# Fitting an antibody to a ubiquitin Mut7-C domain-containing protein

The surface this antibody Fv covers combines hydrophobic side chains on beta strands, a polar loop, and a tail where tryptophan and isoleucine lead into small residues. It belongs to a ubiquitin Mut7-C domain-containing protein from Geobacteraceae.

Target sequence: MIEVTVNLLATFRTDRFKEEQQHVPEGTTVGSMVSAFGICEKEVGMALVNGRHAPMAHPLSHGDVLHLAPWIAGG

Starting antibody: VH: EVQLVESGGGLVQPGGSLRLSCAASGFTSDDSYDHWVRQAPGKGLEWVASINTNNGGTSYADSVKGRFTISADTSKNTAYLQMNSLRAEDTAVYYCARMEPGGKFYWGQGTLVTVSS VL: DIQMTQSPSSLSASVGDRVTITCRASQSIDILLAWYQQKPGKAPKLLIYSATTLQSGVPSRFSGSRSGTDFTLTISSLQPEDFATYYCQQHFSLPLTFGQGTKVEIK

Computed backbone of the complex, before any changes:
């Protein structure tokens, strides 16, 4: 199991959370996290791992910080 | 290599119309949020209009609402700005900018629109 | 609408100087801020995205920082090719808004 801090922005927070630590299996990707939250990949305008853009297939590591936002957060 | 190329700029009289095109190439995703941003001579950058190519949702600056229409043809990988009822204050270089997943913006070279008698 | 207040509007500097440019957002925009460099007759060039992340191919003398709604672009040692106009831009919400720009000139 690895620990990843996830920050959700804007409408992604609705019925979810703003910031949370997630305990997930090794090999978990950005895309599998997005799917687990019930977020459609096409709605993701920003996916950053430790401040850098990461594709959906990007594997997460212990201690990673993931930011997820829709294309436009407010509006 | 990704590229955005604007076209359709030119000289037009007040009250006239122009249609700008932004042809995209080299992008691997159909998912984008496309924008038009303009810059008047010697001035800063001003957002004009946006389209979410996934759902067709559009938004406009107050200064152009009712006069400009943004659209996209995903089969041609091209966004458009139809500009009607042009005014002298619309004179600017018009850039298209594409926001791709990750919040990165790609910019074209710009096309000049001059609105003058 | 979110207003981006950029300062200074211009500055004069010499090669080798440390240059600092600031933007303040009128409300929270989280990390959804970009910095651009623009030279005359050219499109804006992305330097920094997500407030602090250096774009690929951009020299490491450029850096971005954030404290709440205050954002800073720093050039640690100004080079001749860095004389340009710089803009911040938020993309938290529409309308997209830009700072008014900072012209960096040769002293």
């Amino acid at each position: 199991m690895i620990e990843v801090t996830v920050n959700l922005l804007a409408t992604f927070r609705t019925d979810r959370f703003k910031e949370e630590q997630q305990h997930v299996p090794e090999g978990t990707t950005v895309g599998s996290m997005v799917s687990a939250f019930g977020i459609c990949e096409k709605e993701v305008g920003m996916a950053l791992v430790n401040g850098r853009h990461a594709p959906m297939a990007h594997p997460l590591s212990h201690g990673d910080v993931l930011h997820l936002a829709p294309w436009i957060a407010g509006g | 290599e990704v590229q955005l190329v604007e076209s359709g700029g030119g000289l037009v009289q007040p009250g006239g119309s122009l249609r700008l095109s932004c042809a995209a190439s080299g992008f691997t995703s159909d998912d984008s949020y496309d924008h038009w941003v303009r810059q008047a001579p010697g001035k800063g950058l001003e957002w004009v209009a946006s389209i979410n190519t996934n759902n067709g949702g559009t938004s406009y600056a107050d200064s152009v609402k009712g006069r400009f229409t943004i659209s996209a043809d995903t089969s041609k990988n091209t966004a458009y700005l139809q500009m009607n009822s042009l005014r002298a204050e619309d004179t600017a270089v018009y850039y298209c900018a594409r926001m791709e997943p990750g919040g990165k913006f790609y910019w074209g070279q710009g096309t000049l629109v001059t609105v003058s008698s | 609408d979110i207003q981006m207040t950029q300062s200074p509007s211009s500055l004069s500097a010499s090669v080798g100087d440390r240059v600092t440019i600031t933007c303040r957002a009128s409300q929270s925009i989280d990390i959804l801020l970009a910095w651009y460099q623009q030279k005359p007759g050219k499109a804006p060039k992305l330097l920094i995205y997500s407030a602090t992340t250096l774009q690929s191919g951009v020299p490491s003398r450029f850096s971005g920082s954030r404290s709440g709604t205050d954002f800073t672009l720093t050039i640690s040692s100004l080079q001749p090719e860095d004389f340009a106009t710089y803009y911040c831009q938020q993309h938290f919400s529409l309308p997209l808004t830009f700072g008014q720009g900072t012209k960096v000139e040769i002293k």

The structures here are computed, so every binding effect is a prediction rather than a measurement. Residues are numbered sequentially along each chain, not by an antibody scheme. Each design mutates the best one so far, the incumbent, and is compared with it.

## 1. Light-chain Phe92Met

Q: How does binding shift, if at all, with light-chain Phe92Met?

A: Predicted binding hardly shifts, and the incumbent stays. Phenylalanine rests on target Ala73 and forms backbone hydrogen bonds with Ala73 and Gly74, whereas methionine only grazes target Ala10 and Ile72. New contacts elsewhere, including a hydrogen bond from heavy-chain Tyr33 to target Ile72, may compensate.

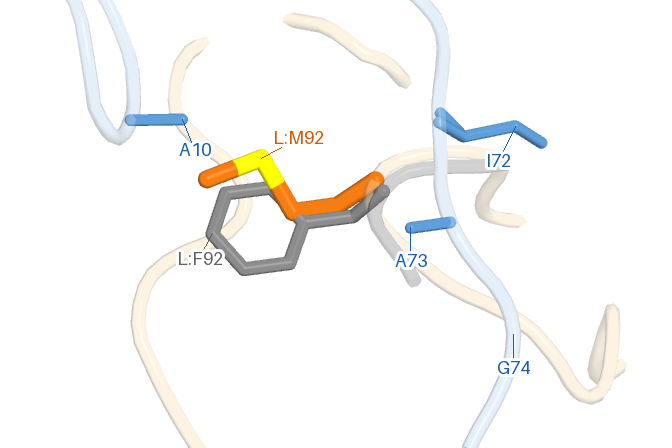
Light-chain Phe92Met, with the old side chain gray, the new one orange, and target Ala10, Ile72, Ala73 and Gly74 blue. Dashes in these pictures mark polar contacts in a single prediction; the text follows the consensus of the predictions, so the two can differ.

## 2. Light-chain Thr53Ser

Q: How does light-chain Thr53Ser look for binding?

A: Promising: predicted binding improves, making this the incumbent. Serine keeps the hydrogen bond to the backbone of target Gly51 but leaves Arg52, while heavy-chain Asn54 gains one to target Lys42. Threonine's extra methyl may fit poorly beside this loop.

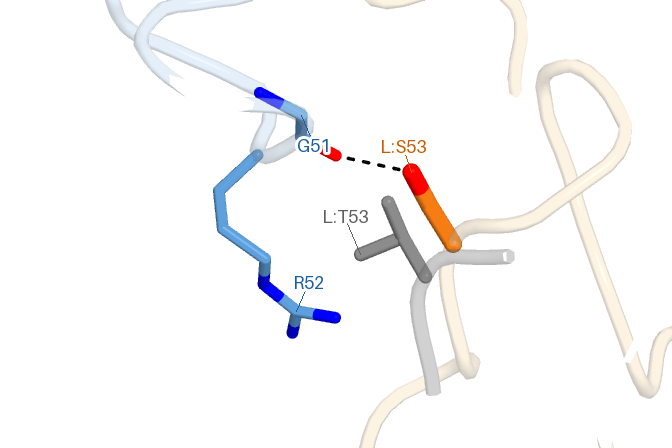
Light-chain Thr53Ser beside target Gly51 and Arg52.

## 3. Light-chain Ser53Ala

Q: True or false: light-chain Ser53Ala changes binding very little.

A: True, as modelled, and serine stays. Alanine lacks the hydroxyl and merely brushes target Gly51, suggesting that the hydrogen bond matters less here than small size.

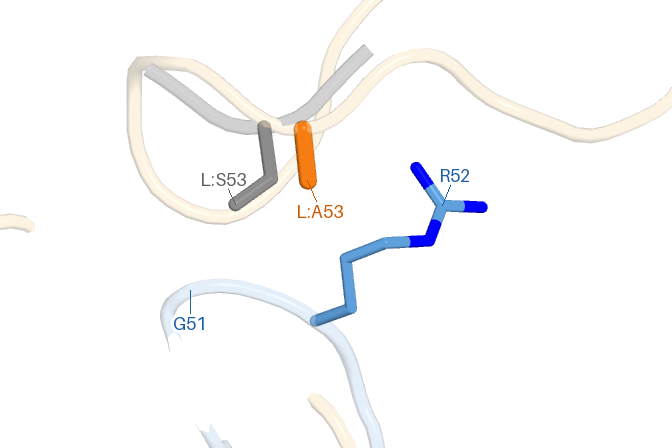
Light-chain Ser53Ala beside target Gly51 and Arg52.

## 4. Heavy-chain Met99Val

Q: Does heavy-chain Met99Val shift binding?

A: Predicted binding shifts far downward, so methionine stays. It lies against target Trp71, which a short, branched valine may not reach. The mutant cannot be placed reliably on the target, leaving that explanation tentative.

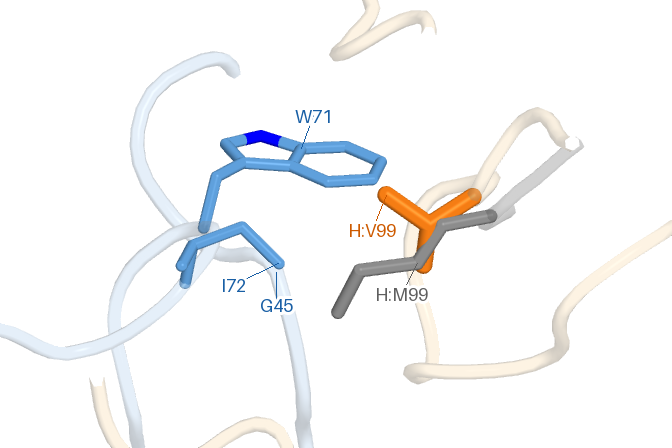
Heavy-chain Met99Val with target Gly45, Trp71 and Ile72.

## 5. Heavy-chain Asp31Leu and Gly102Arg

Q: How do heavy-chain Asp31Leu and Gly102Arg look together?

A: Very poor; predicted binding deteriorates sharply, and both are dropped. In the incumbent, heavy-chain Asp31 forms a salt bridge with target Lys42, and heavy-chain Gly102 bonds backbone to backbone with target Gly45. Leucine removes the charge and arginine may crowd that close approach, but no dependable complex emerges to show either.

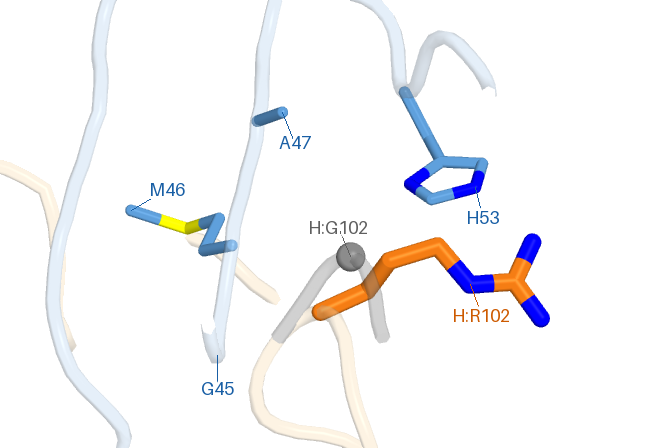
Heavy-chain Gly102Arg with target Gly45, Met46, Ala47 and His53.

## 6. Light-chain Ile31Leu and Phe92Tyr

Q: True or false: light-chain Ile31Leu with Phe92Tyr leaves binding much the same.

A: False; predicted binding improves, and both join the incumbent. Leucine trades target Met46 for Leu9 while keeping His67. Tyrosine retains contact with target Ala10 and the backbone bond to Ala73, losing the one to Gly74. Light-chain Asp30 gains a hydrogen bond to target Ala10. Neither mutation can be credited alone.

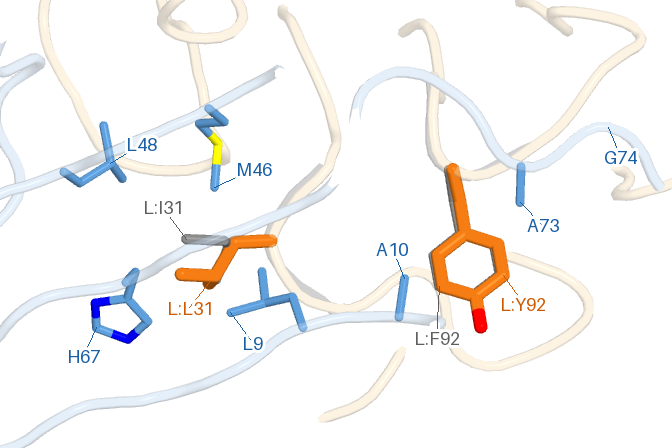
Light-chain Ile31Leu and Phe92Tyr with target Leu9, Ala10, Met46, His67 and Ala73.

## 7. Light-chain Leu32Met

Q: Which way, if any, does light-chain Leu32Met move binding?

A: Downward in the prediction, so leucine stays. Methionine keeps target Met46 and Ala69 but loses Leu9. A slender, flexible side chain may cover this hydrophobic patch less well.

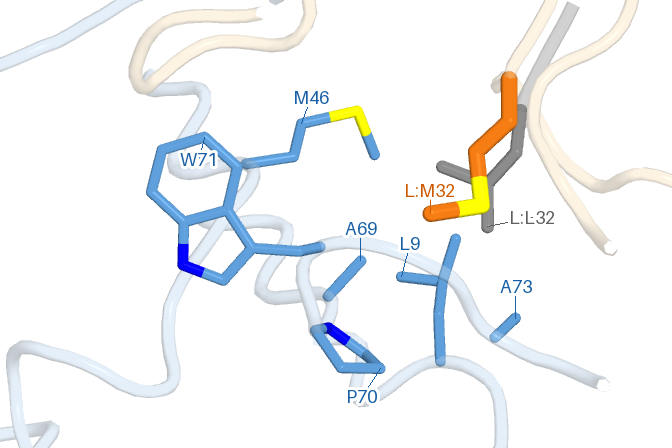
Light-chain Leu32Met near target Leu9, Met46 and Ala69.

## 8. Heavy-chain Asp31Tyr and light-chain Leu32Met

Q: What is the outlook for heavy-chain Asp31Tyr with light-chain Leu32Met?

A: Poor; computed binding deteriorates, and neither is kept. Tyrosine settles against target Lys42 and Trp71, which the incumbent's aspartate only skims. Methionine meets target Ala73 but abandons Leu9, Met46 and Ala69. Since it also lowers predicted binding alone, methionine probably contributes.

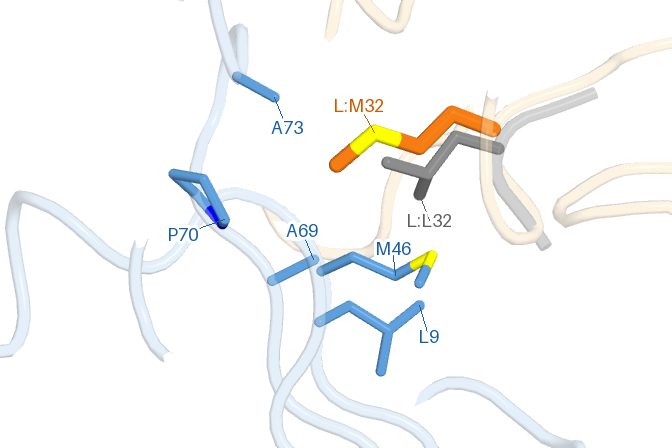
Light-chain Leu32Met with target Leu9, Met46, Ala69 and Ala73.

## 9. Heavy-chain Tyr33Ile and light-chain Leu94Ser

Q: True or false: heavy-chain Tyr33Ile with light-chain Leu94Ser makes little difference.

A: False; predicted binding deteriorates, and the incumbent holds. Isoleucine preserves tyrosine's contacts with target Trp71 and Ile72. Serine keeps a backbone bond to target Ala73 but touches Gly74 instead of Ile72. Both substitutions shrink side chains, possibly leaving the tail less buried.

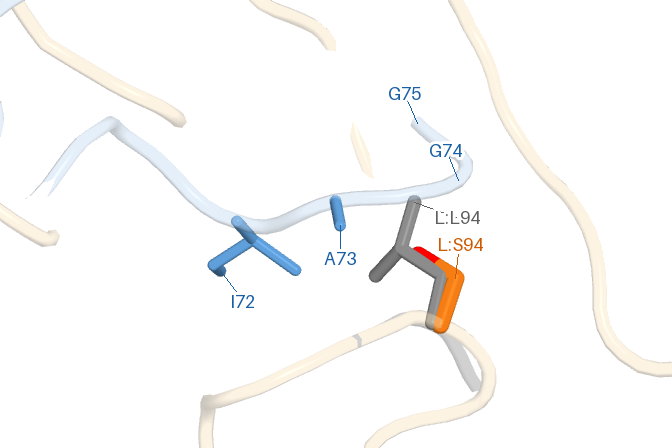
Light-chain Leu94Ser along target Ile72 through Gly75.

## 10. Light-chain Tyr49Val and Ser53Lys

Q: How does binding respond to light-chain Tyr49Val and Ser53Lys?

A: It falls steeply in the prediction, and both are discarded. The framework tyrosine and the serine hydrogen-bond to the backbones of target His53 and Gly51, respectively. Valine has no hydroxyl and lysine may be too long, although the mutant's placement is too uncertain to tell.

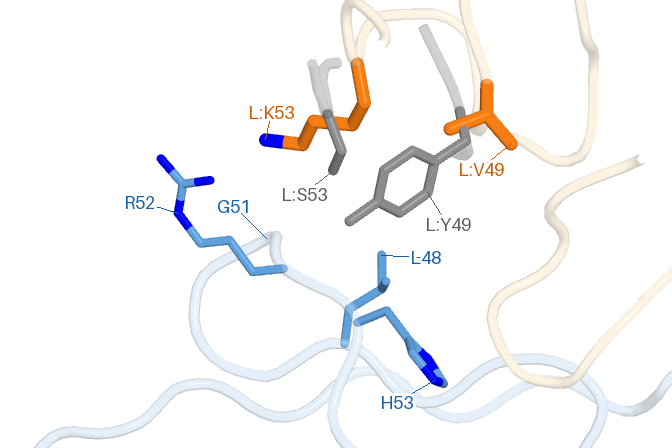
Light-chain Tyr49Val and Ser53Lys with target Leu48, Gly51, Arg52 and His53.

## 11. Light-chain Ser50Met and Tyr92Trp

Q: How do light-chain Ser50Met and Tyr92Trp look for binding?

A: Very poor; modelled binding deteriorates greatly, so neither survives. Methionine presses on target Met46 and Leu48, which serine scarcely reaches, and tryptophan adds contact with target Ala73 and Gly74. Elsewhere, hydrogen bonds to target Gly45 and Ala10 disappear, suggesting that the added bulk displaces neighbouring loops.

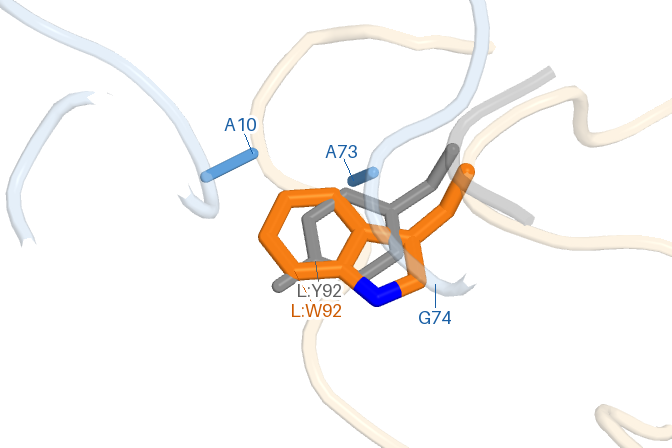
Light-chain Tyr92Trp beside target Ala10, Ala73 and Gly74.

## 12. Light-chain Leu94Phe

Q: True or false: light-chain Leu94Phe barely alters binding.

A: False; predicted binding improves, giving a new incumbent. Phenylalanine keeps target Ile72 and reaches Gly75, and its backbone bond moves from target Ala73 to Gly74. Target Trp71 gains packing from heavy-chain Ser32 and a hydrogen bond from light-chain His91. The broad ring may seat the tail better.

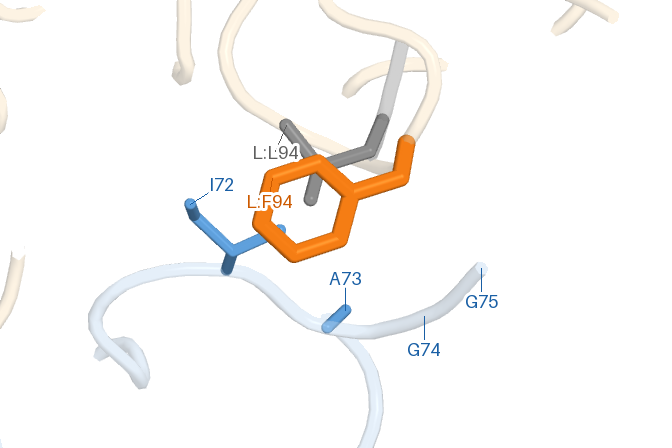
Light-chain Leu94Phe along target Ile72 through Gly75.

## 13. Heavy-chain Pro101Tyr and light-chain Leu31Gln

Q: Does binding shift with heavy-chain Pro101Tyr and light-chain Leu31Gln?

A: It shifts far downward as computed, and both are rejected. Tyrosine keeps proline's partners, target His53 and Trp71, and spreads onto Val44, Gly45, Ala47 and Met56. Glutamine keeps target Leu9 but loses His67. Giving up proline's rigidity or leucine's hydrophobicity may outweigh the added contact.

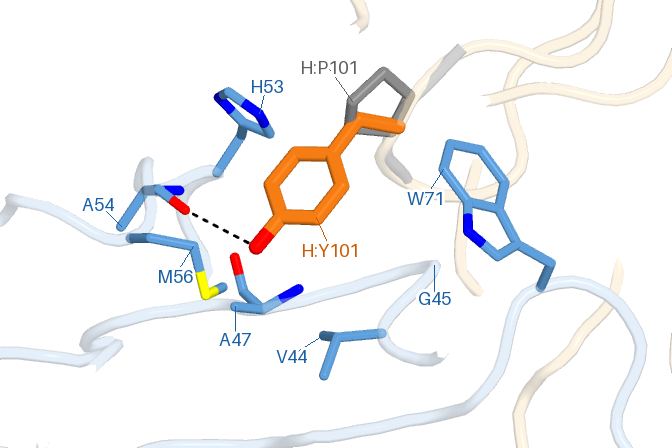
Heavy-chain Pro101Tyr among target Val44, His53, Ala54, Met56 and Trp71.

## 14. Heavy-chain Pro101Phe

Q: How does heavy-chain Pro101Phe look on its own?

A: Very poor; predicted binding drops sharply, and proline stays. Phenylalanine also reaches beyond target His53 and Trp71, onto Val44 through Ala47 and Met56, while light-chain Ser50 again loses target Leu48. Proline's compact ring may preserve a loop shape that aromatic side chains disturb.

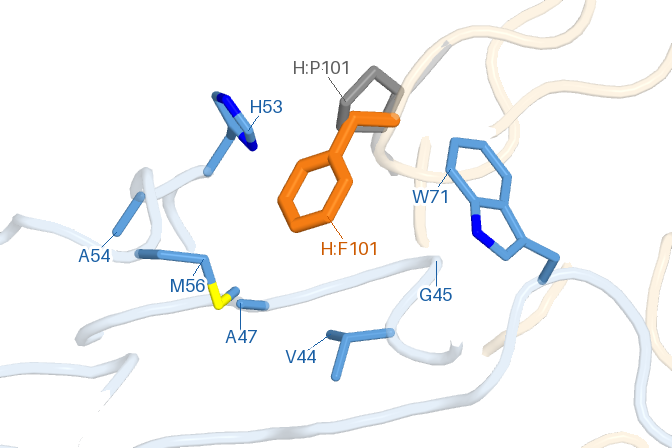
Heavy-chain Pro101Phe among target Val44, Ala47, His53, Met56 and Trp71.

## 15. Light-chain Ser50Thr

Q: True or false: light-chain Ser50Thr changes binding very little.

A: False; predicted binding deteriorates greatly, so serine remains. Threonine keeps target Leu48 and adds Met46, but light-chain His91 loses its hydrogen bond to target Trp71. Crowding is possible, though these contacts do not explain so large a drop.

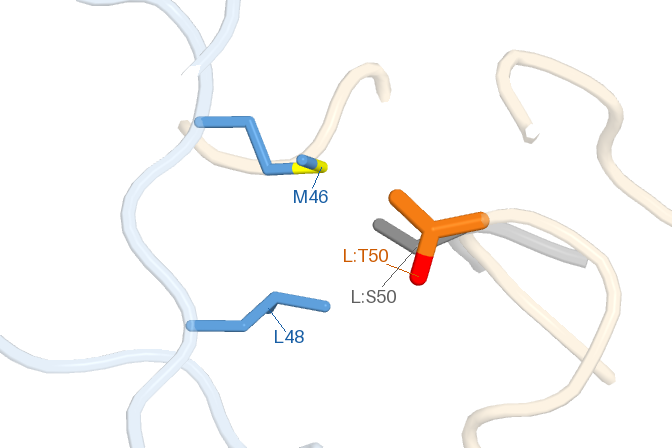
Light-chain Ser50Thr beside target Met46 and Leu48.

## 16. Heavy-chain Lys104Arg and light-chain Leu32Phe

Q: How does binding shift, if at all, with heavy-chain Lys104Arg and light-chain Leu32Phe?

A: Predicted binding shifts upward, and both enter the incumbent. Arginine lies against target His53, where lysine has no steady partner. Phenylalanine exchanges target Met46 for Leu9, Ala69 and Ala73, while light-chain Leu31 and Ser50 take over target Met46. Wider coverage may offset lost hydrogen bonds to target Ala10 and Gly74, but each mutation's share is unknown.

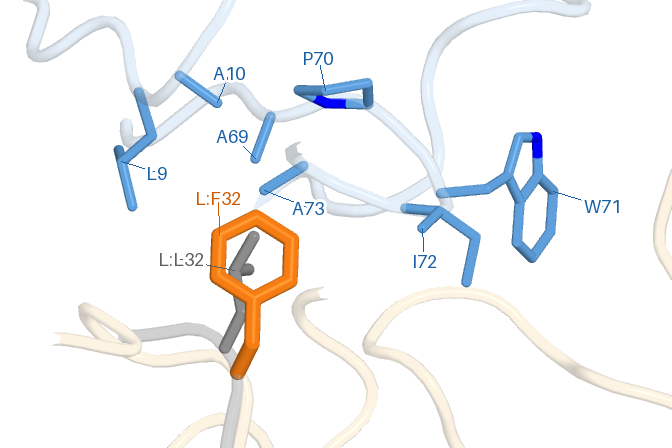
Light-chain Leu32Phe with target Leu9, Ala69, Trp71 and Ala73.

## 17. Heavy-chain Ser32Leu and light-chain Ser53Asn

Q: What is the outlook for heavy-chain Ser32Leu with light-chain Ser53Asn?

A: Very poor; modelled binding weakens greatly, and the incumbent stands. Leucine maintains contact with target Trp71. Asparagine keeps the bond to target Gly51, adds one to His53 and touches Arg52. However, heavy-chain Pro101 and Arg104 lose target His53, so the larger residues may unsettle the fit around it.

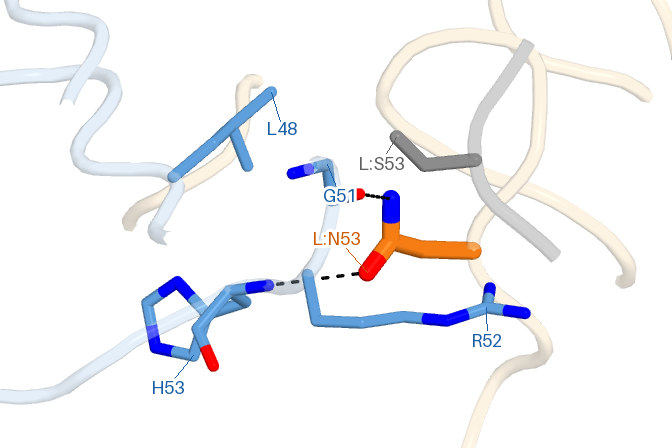
Light-chain Ser53Asn with target Leu48, Gly51, Arg52 and His53.

## 18. Light-chain Leu31Ile and Ser53His

Q: True or false: light-chain Leu31Ile with Ser53His has little effect.

A: False; predicted binding deteriorates sharply, and neither is adopted. Isoleucine holds target Met46 but loses Leu9. Histidine still bonds to target Gly51 and now presses against it, while target His53 loses packing from heavy-chain Arg104 and its bond from light-chain Tyr49. Bulk beside this loop is again a plausible cause, though not an isolated one.

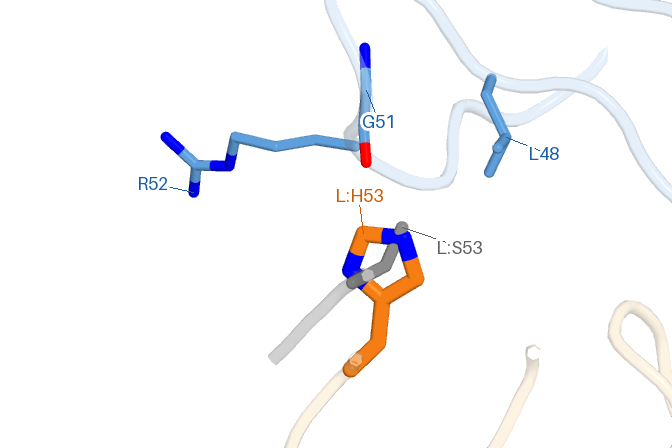
Light-chain Ser53His with target Leu48, Gly51 and Arg52.

## What this target wants

Design 16 is the overall best, with predicted binding far better than at the start and a confidently modelled interface. It carries heavy-chain Lys104Arg and light-chain Ile31Leu, Leu32Phe, Thr53Ser, Phe92Tyr and Leu94Phe.

Final antibody: VH: EVQLVESGGGLVQPGGSLRLSCAASGFTSDDSYDHWVRQAPGKGLEWVASINTNNGGTSYADSVKGRFTISADTSKNTAYLQMNSLRAEDTAVYYCARMEPGGRFYWGQGTLVTVSS VL: DIQMTQSPSSLSASVGDRVTITCRASQSIDLFLAWYQQKPGKAPKLLIYSATSLQSGVPSRFSGSRSGTDFTLTISSLQPEDFATYYCQQHYSFPLTFGQGTKVEIK

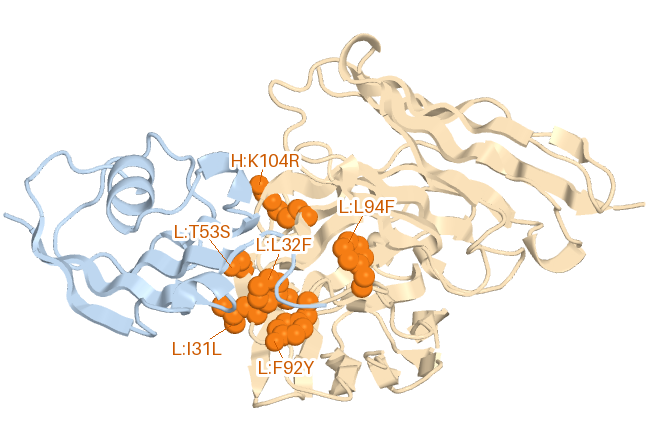
The final complex, with the target pale blue, the binder pale orange and side chains that differ from the start as orange spheres.

The predictions favor hydrophobic cover for the tail and strands. Heavy-chain Tyr33 and Met99 cover target Trp71 and Ile72, with light-chain Phe94 also on the latter. Light-chain Leu31 and Phe32 together span target Leu9, Met46 and Ala69. The target's exposed backbone takes hydrogen bonds from heavy-chain Gly102 and light-chain Tyr49, His91 and Tyr92, while heavy-chain Pro101 and Arg104 flank target His53.

They also favor small residues at light-chain positions 50 and 53: serine at both, with alanine tolerated at 53. They argue against an aromatic ring at heavy-chain 101, valine at heavy-chain 99, methionine at light-chain 32 and even an extra methyl at light-chain 50. Added contacts alone are a poor guide, because larger side chains here often gain partners while predicted binding falls.